# Reading a minibinder interface on D-ribose pyranase

The starting design is a 90-residue helical minibinder that lays its second and third helices against a mostly loop-built surface of D-ribose pyranase from Lachnospiraceae. Every structure and binding effect here is computed, and none is measured.

Target sequence: MITTKCVNAKIIGALAKCGHGDKVLIGSGNFPLDTQSNPEAEKVYVNLSGGVPTATQVLEAVLGMVHAEAAAVICPPQIKETPEVFADFRRCLGDVELTRCGRDEFYELCRESGVRLAIESADLRPFSNILLTVGVVREA

Starting design: SGGDISPEELRRLKERYRERMREAIRRLREHGGPEALALAERMQRYLNQFESIAEEIEGDEESVEFLADYARSALSFYEVELARIERLEQ

Helix 2 runs along the target's loop from I79 to P83 and forms a salt bridge with target E84. Helix 3 sets aromatic and aliphatic side chains against target L124, P126 and F127, and acidic ones against target R103. Each mutant is compared with the parent, meaning the best design so far. All substitutions are in the binder.

## 1. V80L

Q: V80, on helix 3, rests against target L124. What does the longer leucine do here?

A: The mutant is predicted to bind worse, so the parent stays. L80 keeps no steady contact with the target, and binder F66 loses its packing on target P83. The compact valine probably fits this spot better.

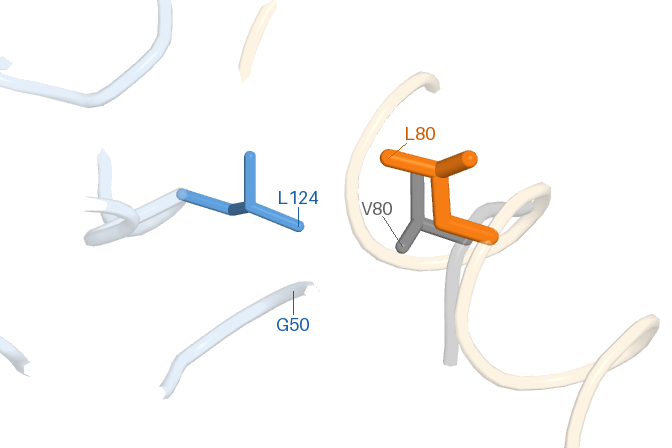
V80L beside target G50 and L124, with the old side chain gray, the new one orange and target residues blue. Each close-up shows one of several predicted models, with close polar atoms joined by dashes; only those that persist from model to model count as bonds in the text.

## 2. I53T and E65Q

Q: I53, on helix 2, packs against target E81, while E65, on helix 3, forms a salt bridge with target R103. How do threonine and glutamine compare?

A: Predicted affinity falls sharply, and the pair is dropped. The mutant cannot be placed reliably on the target. It gives up both nonpolar surface and a charge pairing, and either loss could be responsible.

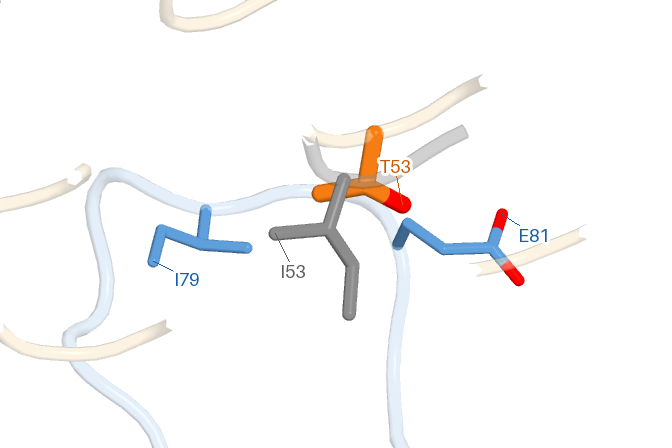
I53T, laid onto the parent's pose, with target I79 and E81.

## 3. Q49G and E56A

Q: On helix 2, Q49 hydrogen-bonds to target E81 and the backbone of target T82 and E84. E56 lies along target I79 to E81, bonding to that loop's backbone. What follows from glycine and alanine?

A: This mutant scores far below the parent and is set aside. No convincing binding arrangement emerges. Neither replacement can make side-chain hydrogen bonds, and glycine tends to loosen a helix, so the hold on the loop probably suffers.

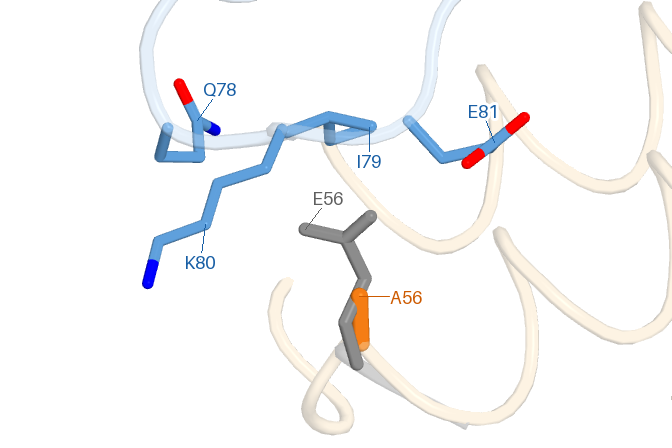
E56A, laid onto the parent's pose, with target Q78, I79, K80 and E81.

## 4. H31A and Y46R

Q: H31, on helix 1, has no steady target contact, whereas Y46, on helix 2, packs against target P126. What happens with alanine and arginine?

A: Predicted affinity is much lower, and the parent stands. The model cannot settle on a placement. Y46R is the likelier cause, since aromatic rings pack well on proline and arginine brings positive charge near target R125, but it is not tested alone.

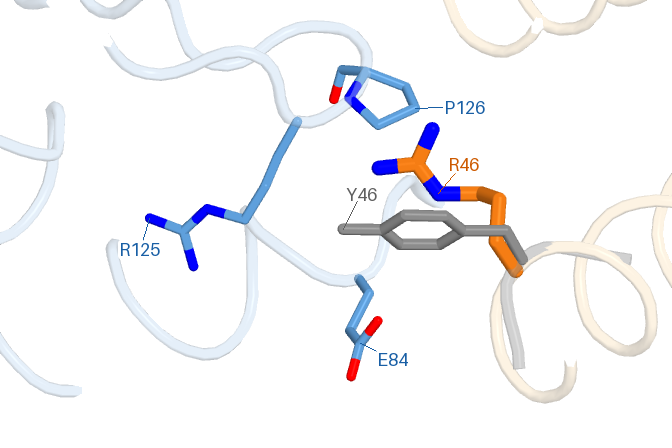
Y46R, laid onto the parent's pose, with target E84, R125 and P126.

## 5. E62H

Q: E62, on helix 3, packs against target P76 and hydrogen-bonds to target Q78. How does histidine fare?

A: Predicted affinity decreases, so the substitution is not kept. H62 only grazes target D104. The shorter, stiffer side chain apparently gives up the glutamate's contacts and gets little in return.

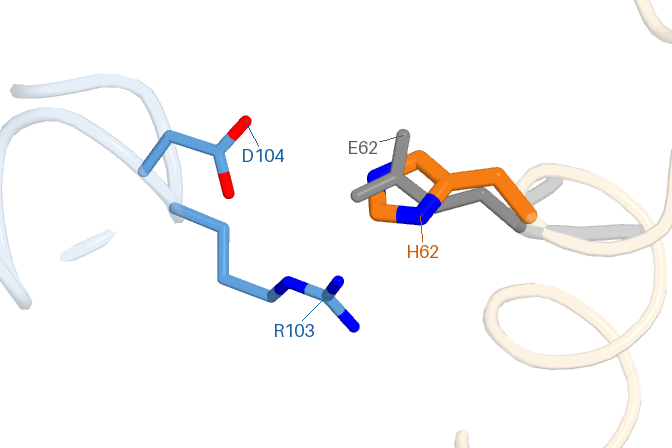
E62H with target R103 and D104, the parent laid onto the mutant's pose.

## 6. S52D

Q: S52, on helix 2, sits against target E81. What does an aspartate do in its place?

A: The mutant is predicted to bind better and becomes the parent. The binder shifts, and D52 packs on target I79 and K80, forming a salt bridge with the lysine and a hydrogen bond to its backbone. Binder R42 takes over the salt bridge to target E84 from R45, and binder Y46 now hydrogen-bonds to that glutamate too. Binder Q49 loses its bonds to the target's E81 side chain and T82 backbone. The new charge pairing plausibly drives the gain, though the wider rearrangement may contribute.

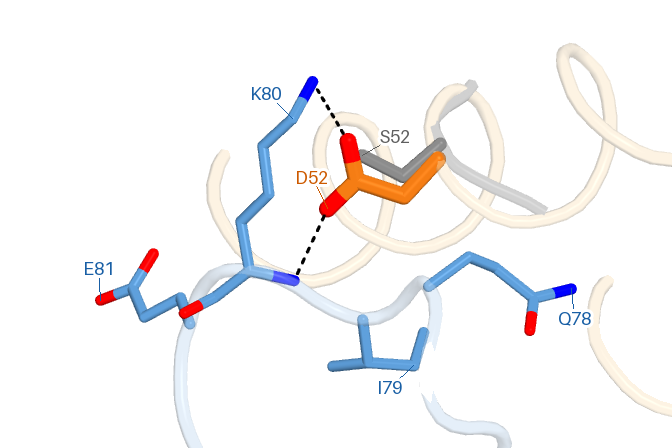
S52D with target Q78, I79, K80 and E81, the parent laid onto the mutant's pose.

## 7. Q49V and F77V

Q: Q49 now packs on target I79 and bonds to the backbone of target E81. F77, on helix 3, lies against target L124 and R125. What if both become valine?

A: Predicted affinity falls, and the parent is retained. Both valines keep the same packing partners, but V49 cannot make the hydrogen bond. That loss, the smaller surface at 77 or valine's modest liking for helices could each contribute.

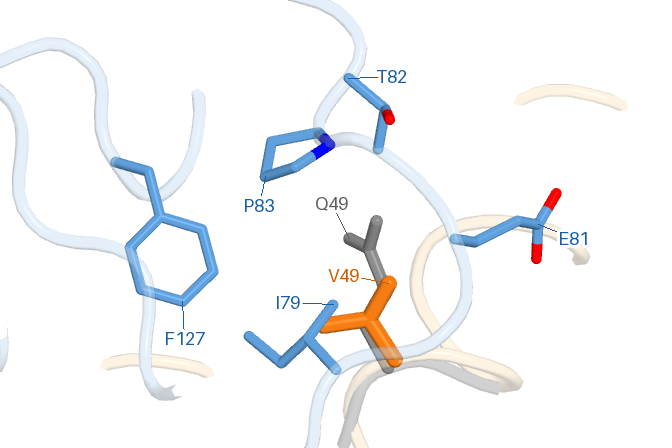
Q49V with target I79, E81, T82, P83 and F127.

## 8. R42W and S76F

Q: R42, on helix 2, pairs with target E84 while lying near the like-charged target R125. S76, on helix 3, touches target L124. How do two aromatic replacements perform?

A: The mutant is predicted to bind far worse and is discarded. Its position on the target is uncertain. Tryptophan cannot form the salt bridge, and either ring might crowd the interface.

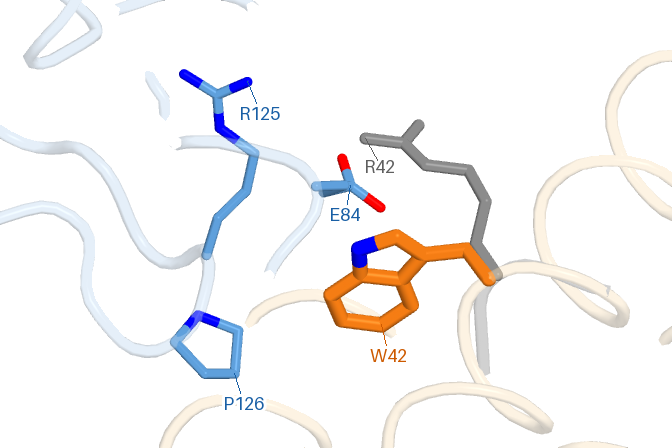
R42W, laid onto the parent's pose, with target E84, R125 and P126.

## 9. F77Y

Q: The ring of F77 packs against target L124 and R125. What difference does a hydroxyl make?

A: Predicted affinity decreases steeply, so phenylalanine stays. No dependable complex is modelled. The hydroxyl may lack room or a hydrogen-bond partner, but there are no reliable contacts to check this against.

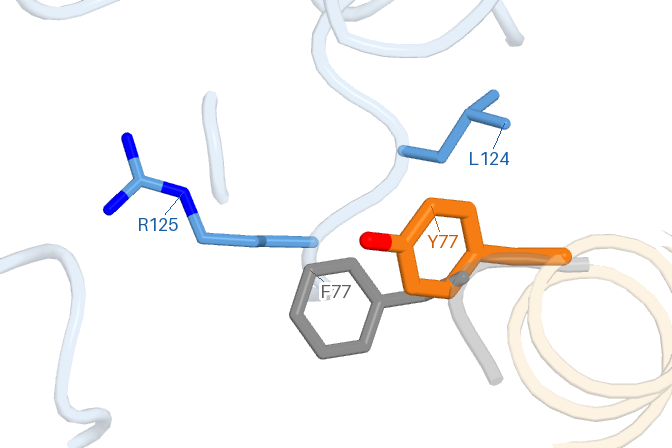
F77Y with target L124 and R125.

## 10. E62K and Y70F

Q: On helix 3, E62 now hydrogen-bonds through its backbone to target R103, and Y70 packs on target P126 and F127. What comes of reversing the charge and removing the hydroxyl?

A: Predicted affinity rises, and both substitutions carry forward. K62 keeps the backbone bond and adds a salt bridge to target D104, while F70 keeps the tyrosine's partners. Binder N48 gains a hydrogen bond to target E81, and binder F66 loses contact with target F127. Lysine plausibly suits the nearby aspartate and phenylalanine the nonpolar patch, but their shares cannot be separated.

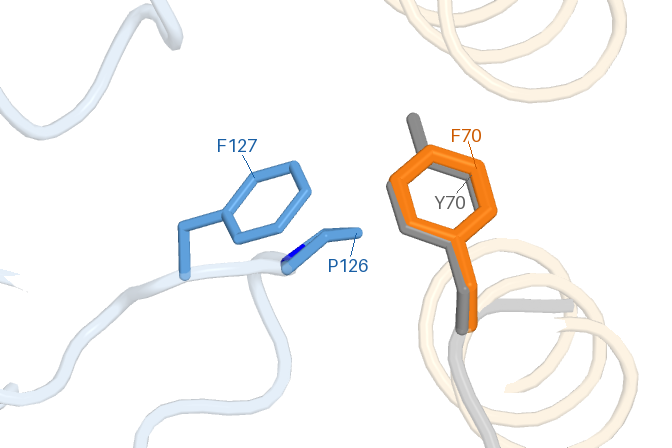
Y70F with target P126 and F127.

## 11. F77Y

Q: In this parent, F77 still lies against target L124 and R125. How does tyrosine behave in the new setting?

A: It scores far below the parent and is again rejected. This time the complex can be modelled, and Y77 touches the same residues. Elsewhere, binder D52 loses its packing on target I79 and binder R45 regains its salt bridge to target E84. These changes do not explain so large a drop, but the repeated result suggests the hydroxyl is poorly accommodated.

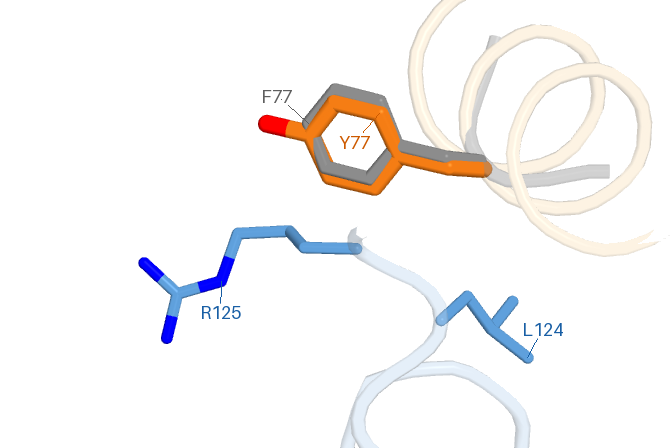
F77Y with target L124 and R125.

## 12. S76I

Q: S76 makes its contact with target L124. What is the effect of a branched, nonpolar isoleucine?

A: Predicted affinity is lower, and serine remains. I76 still packs on the leucine. Binder V80 loses a contact with target G50, although new ones appear, including binder F66 on target I74. The contacts give no clear reason, but bulk close to the backbone may be awkward here.

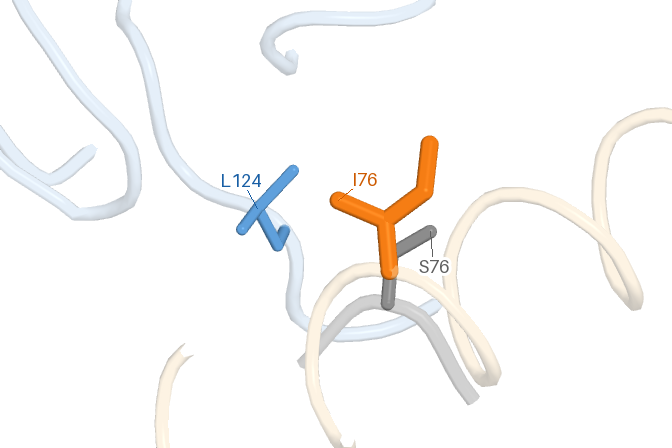
S76I with target L124.

## 13. R42K and S73F

Q: R42 forms its salt bridge with target E84, and S73, on helix 3, hydrogen-bonds to the backbone of target L124. How do lysine and phenylalanine compare?

A: The mutant is predicted to bind much worse, leaving the parent in place. K42 keeps the salt bridge, but binder Y46 loses its contacts with target E84. F73 trades the hydrogen bond for packing on target S28, N30 and L124. The ring may be too large for this site, though the lysine could share the blame.

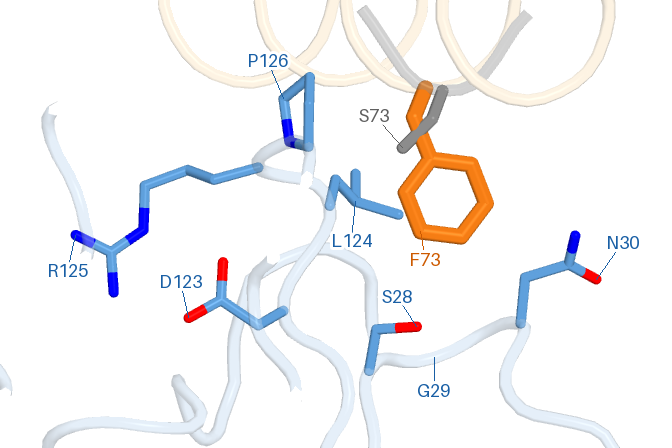
S73F with target S28 to N30 and D123 to P126.

## 14. I53Y and E56S

Q: On helix 2, I53 now packs on target I79 and E56 on target Q78. What happens with tyrosine and serine?

A: Predicted affinity increases, making this mutant the parent. Y53 reaches target P76 as well as I79, and S56 still touches target Q78. Binder F66 gains packing on target I74 and F127, and binder K62 on target R103. The ring probably covers more of the loop's nonpolar surface, but neither substitution is tested alone.

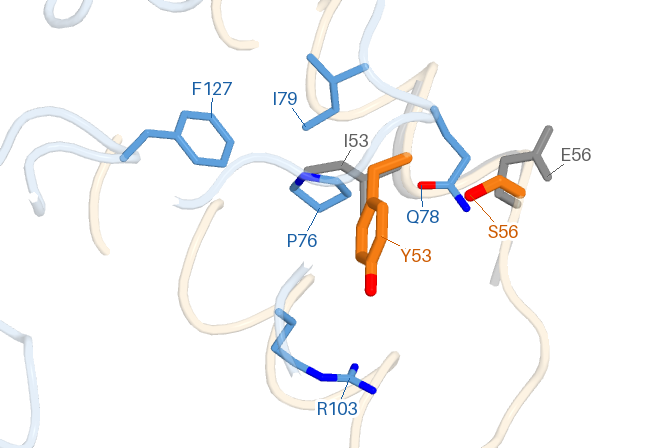
I53Y and E56S with target P76, Q78, I79, R103 and F127.

## 15. S76K

Q: S76 still sits against target L124. What does a long, charged lysine do?

A: Predicted affinity is about the same, so the parent is kept. K76 also packs on the leucine, with no salt bridge. Its flexible, unbranched chain may avoid the crowding suspected for isoleucine and phenylalanine.

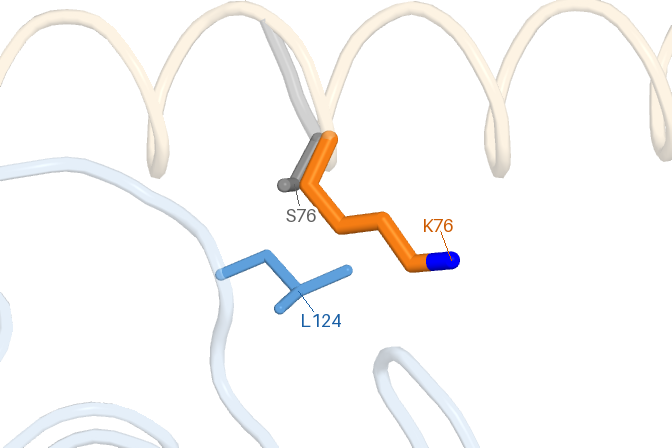
S76K with target L124.

## 16. S73A

Q: The hydroxyl of S73 bonds to the backbone of target L124. What happens when it is removed?

A: The mutant scores about level with the parent, which stays. A73 only brushes target N30, L124 and P126, while binder Y46, Q49, Y53 and K62 gain or lose contacts. The hydrogen bond seems dispensable, and small size may matter more.

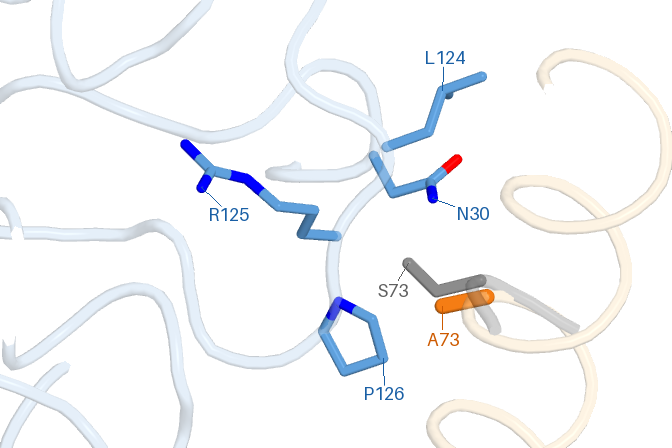
S73A with target N30, L124, R125 and P126.

## What the predictions favor

The best design is mutant 14, carrying S52D, I53Y, E56S, E62K and Y70F. It is predicted to bind far better than the start, with a confidently modelled interface.

Final design: SGGDISPEELRRLKERYRERMREAIRRLREHGGPEALALAERMQRYLNQFEDYAESIEGDEKSVEFLADFARSALSFYEVELARIERLEQ

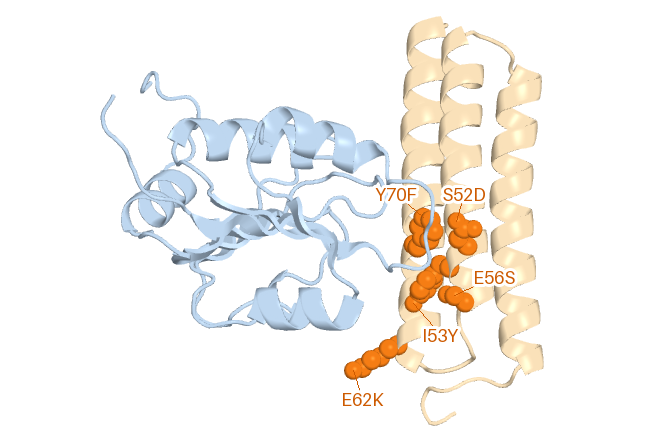
The final complex, with the target pale blue, the binder pale orange and side chains that differ from the start as orange spheres.

On helix 2, the predictions favor polar groups that engage the target's loop backbone: D52 at target K80 and Q49 at target E81. The aspartate is the one gain traced to a single substitution, although its salt bridge is absent from the final model. Binder R42 and Y46 hold target E84, and binder Y53, introduced together with S56, covers target P76 and I79.

On helix 3, they favor nonpolar packing: F66 and F70 around target F127, and F77 and V80 on target L124. Lysine at 62, introduced with F70, sits against target R103. Position 73 accepts serine or alanine, and position 76 serine or lysine.

The clearest thing to avoid is tyrosine at 77, followed by leucine at 80, isoleucine at 76 and, in the starting pose, histidine at 62. On the weaker evidence of paired substitutions, the predictions also discourage large rings at 73 and 76 and replacing R42, Y46 or Q49.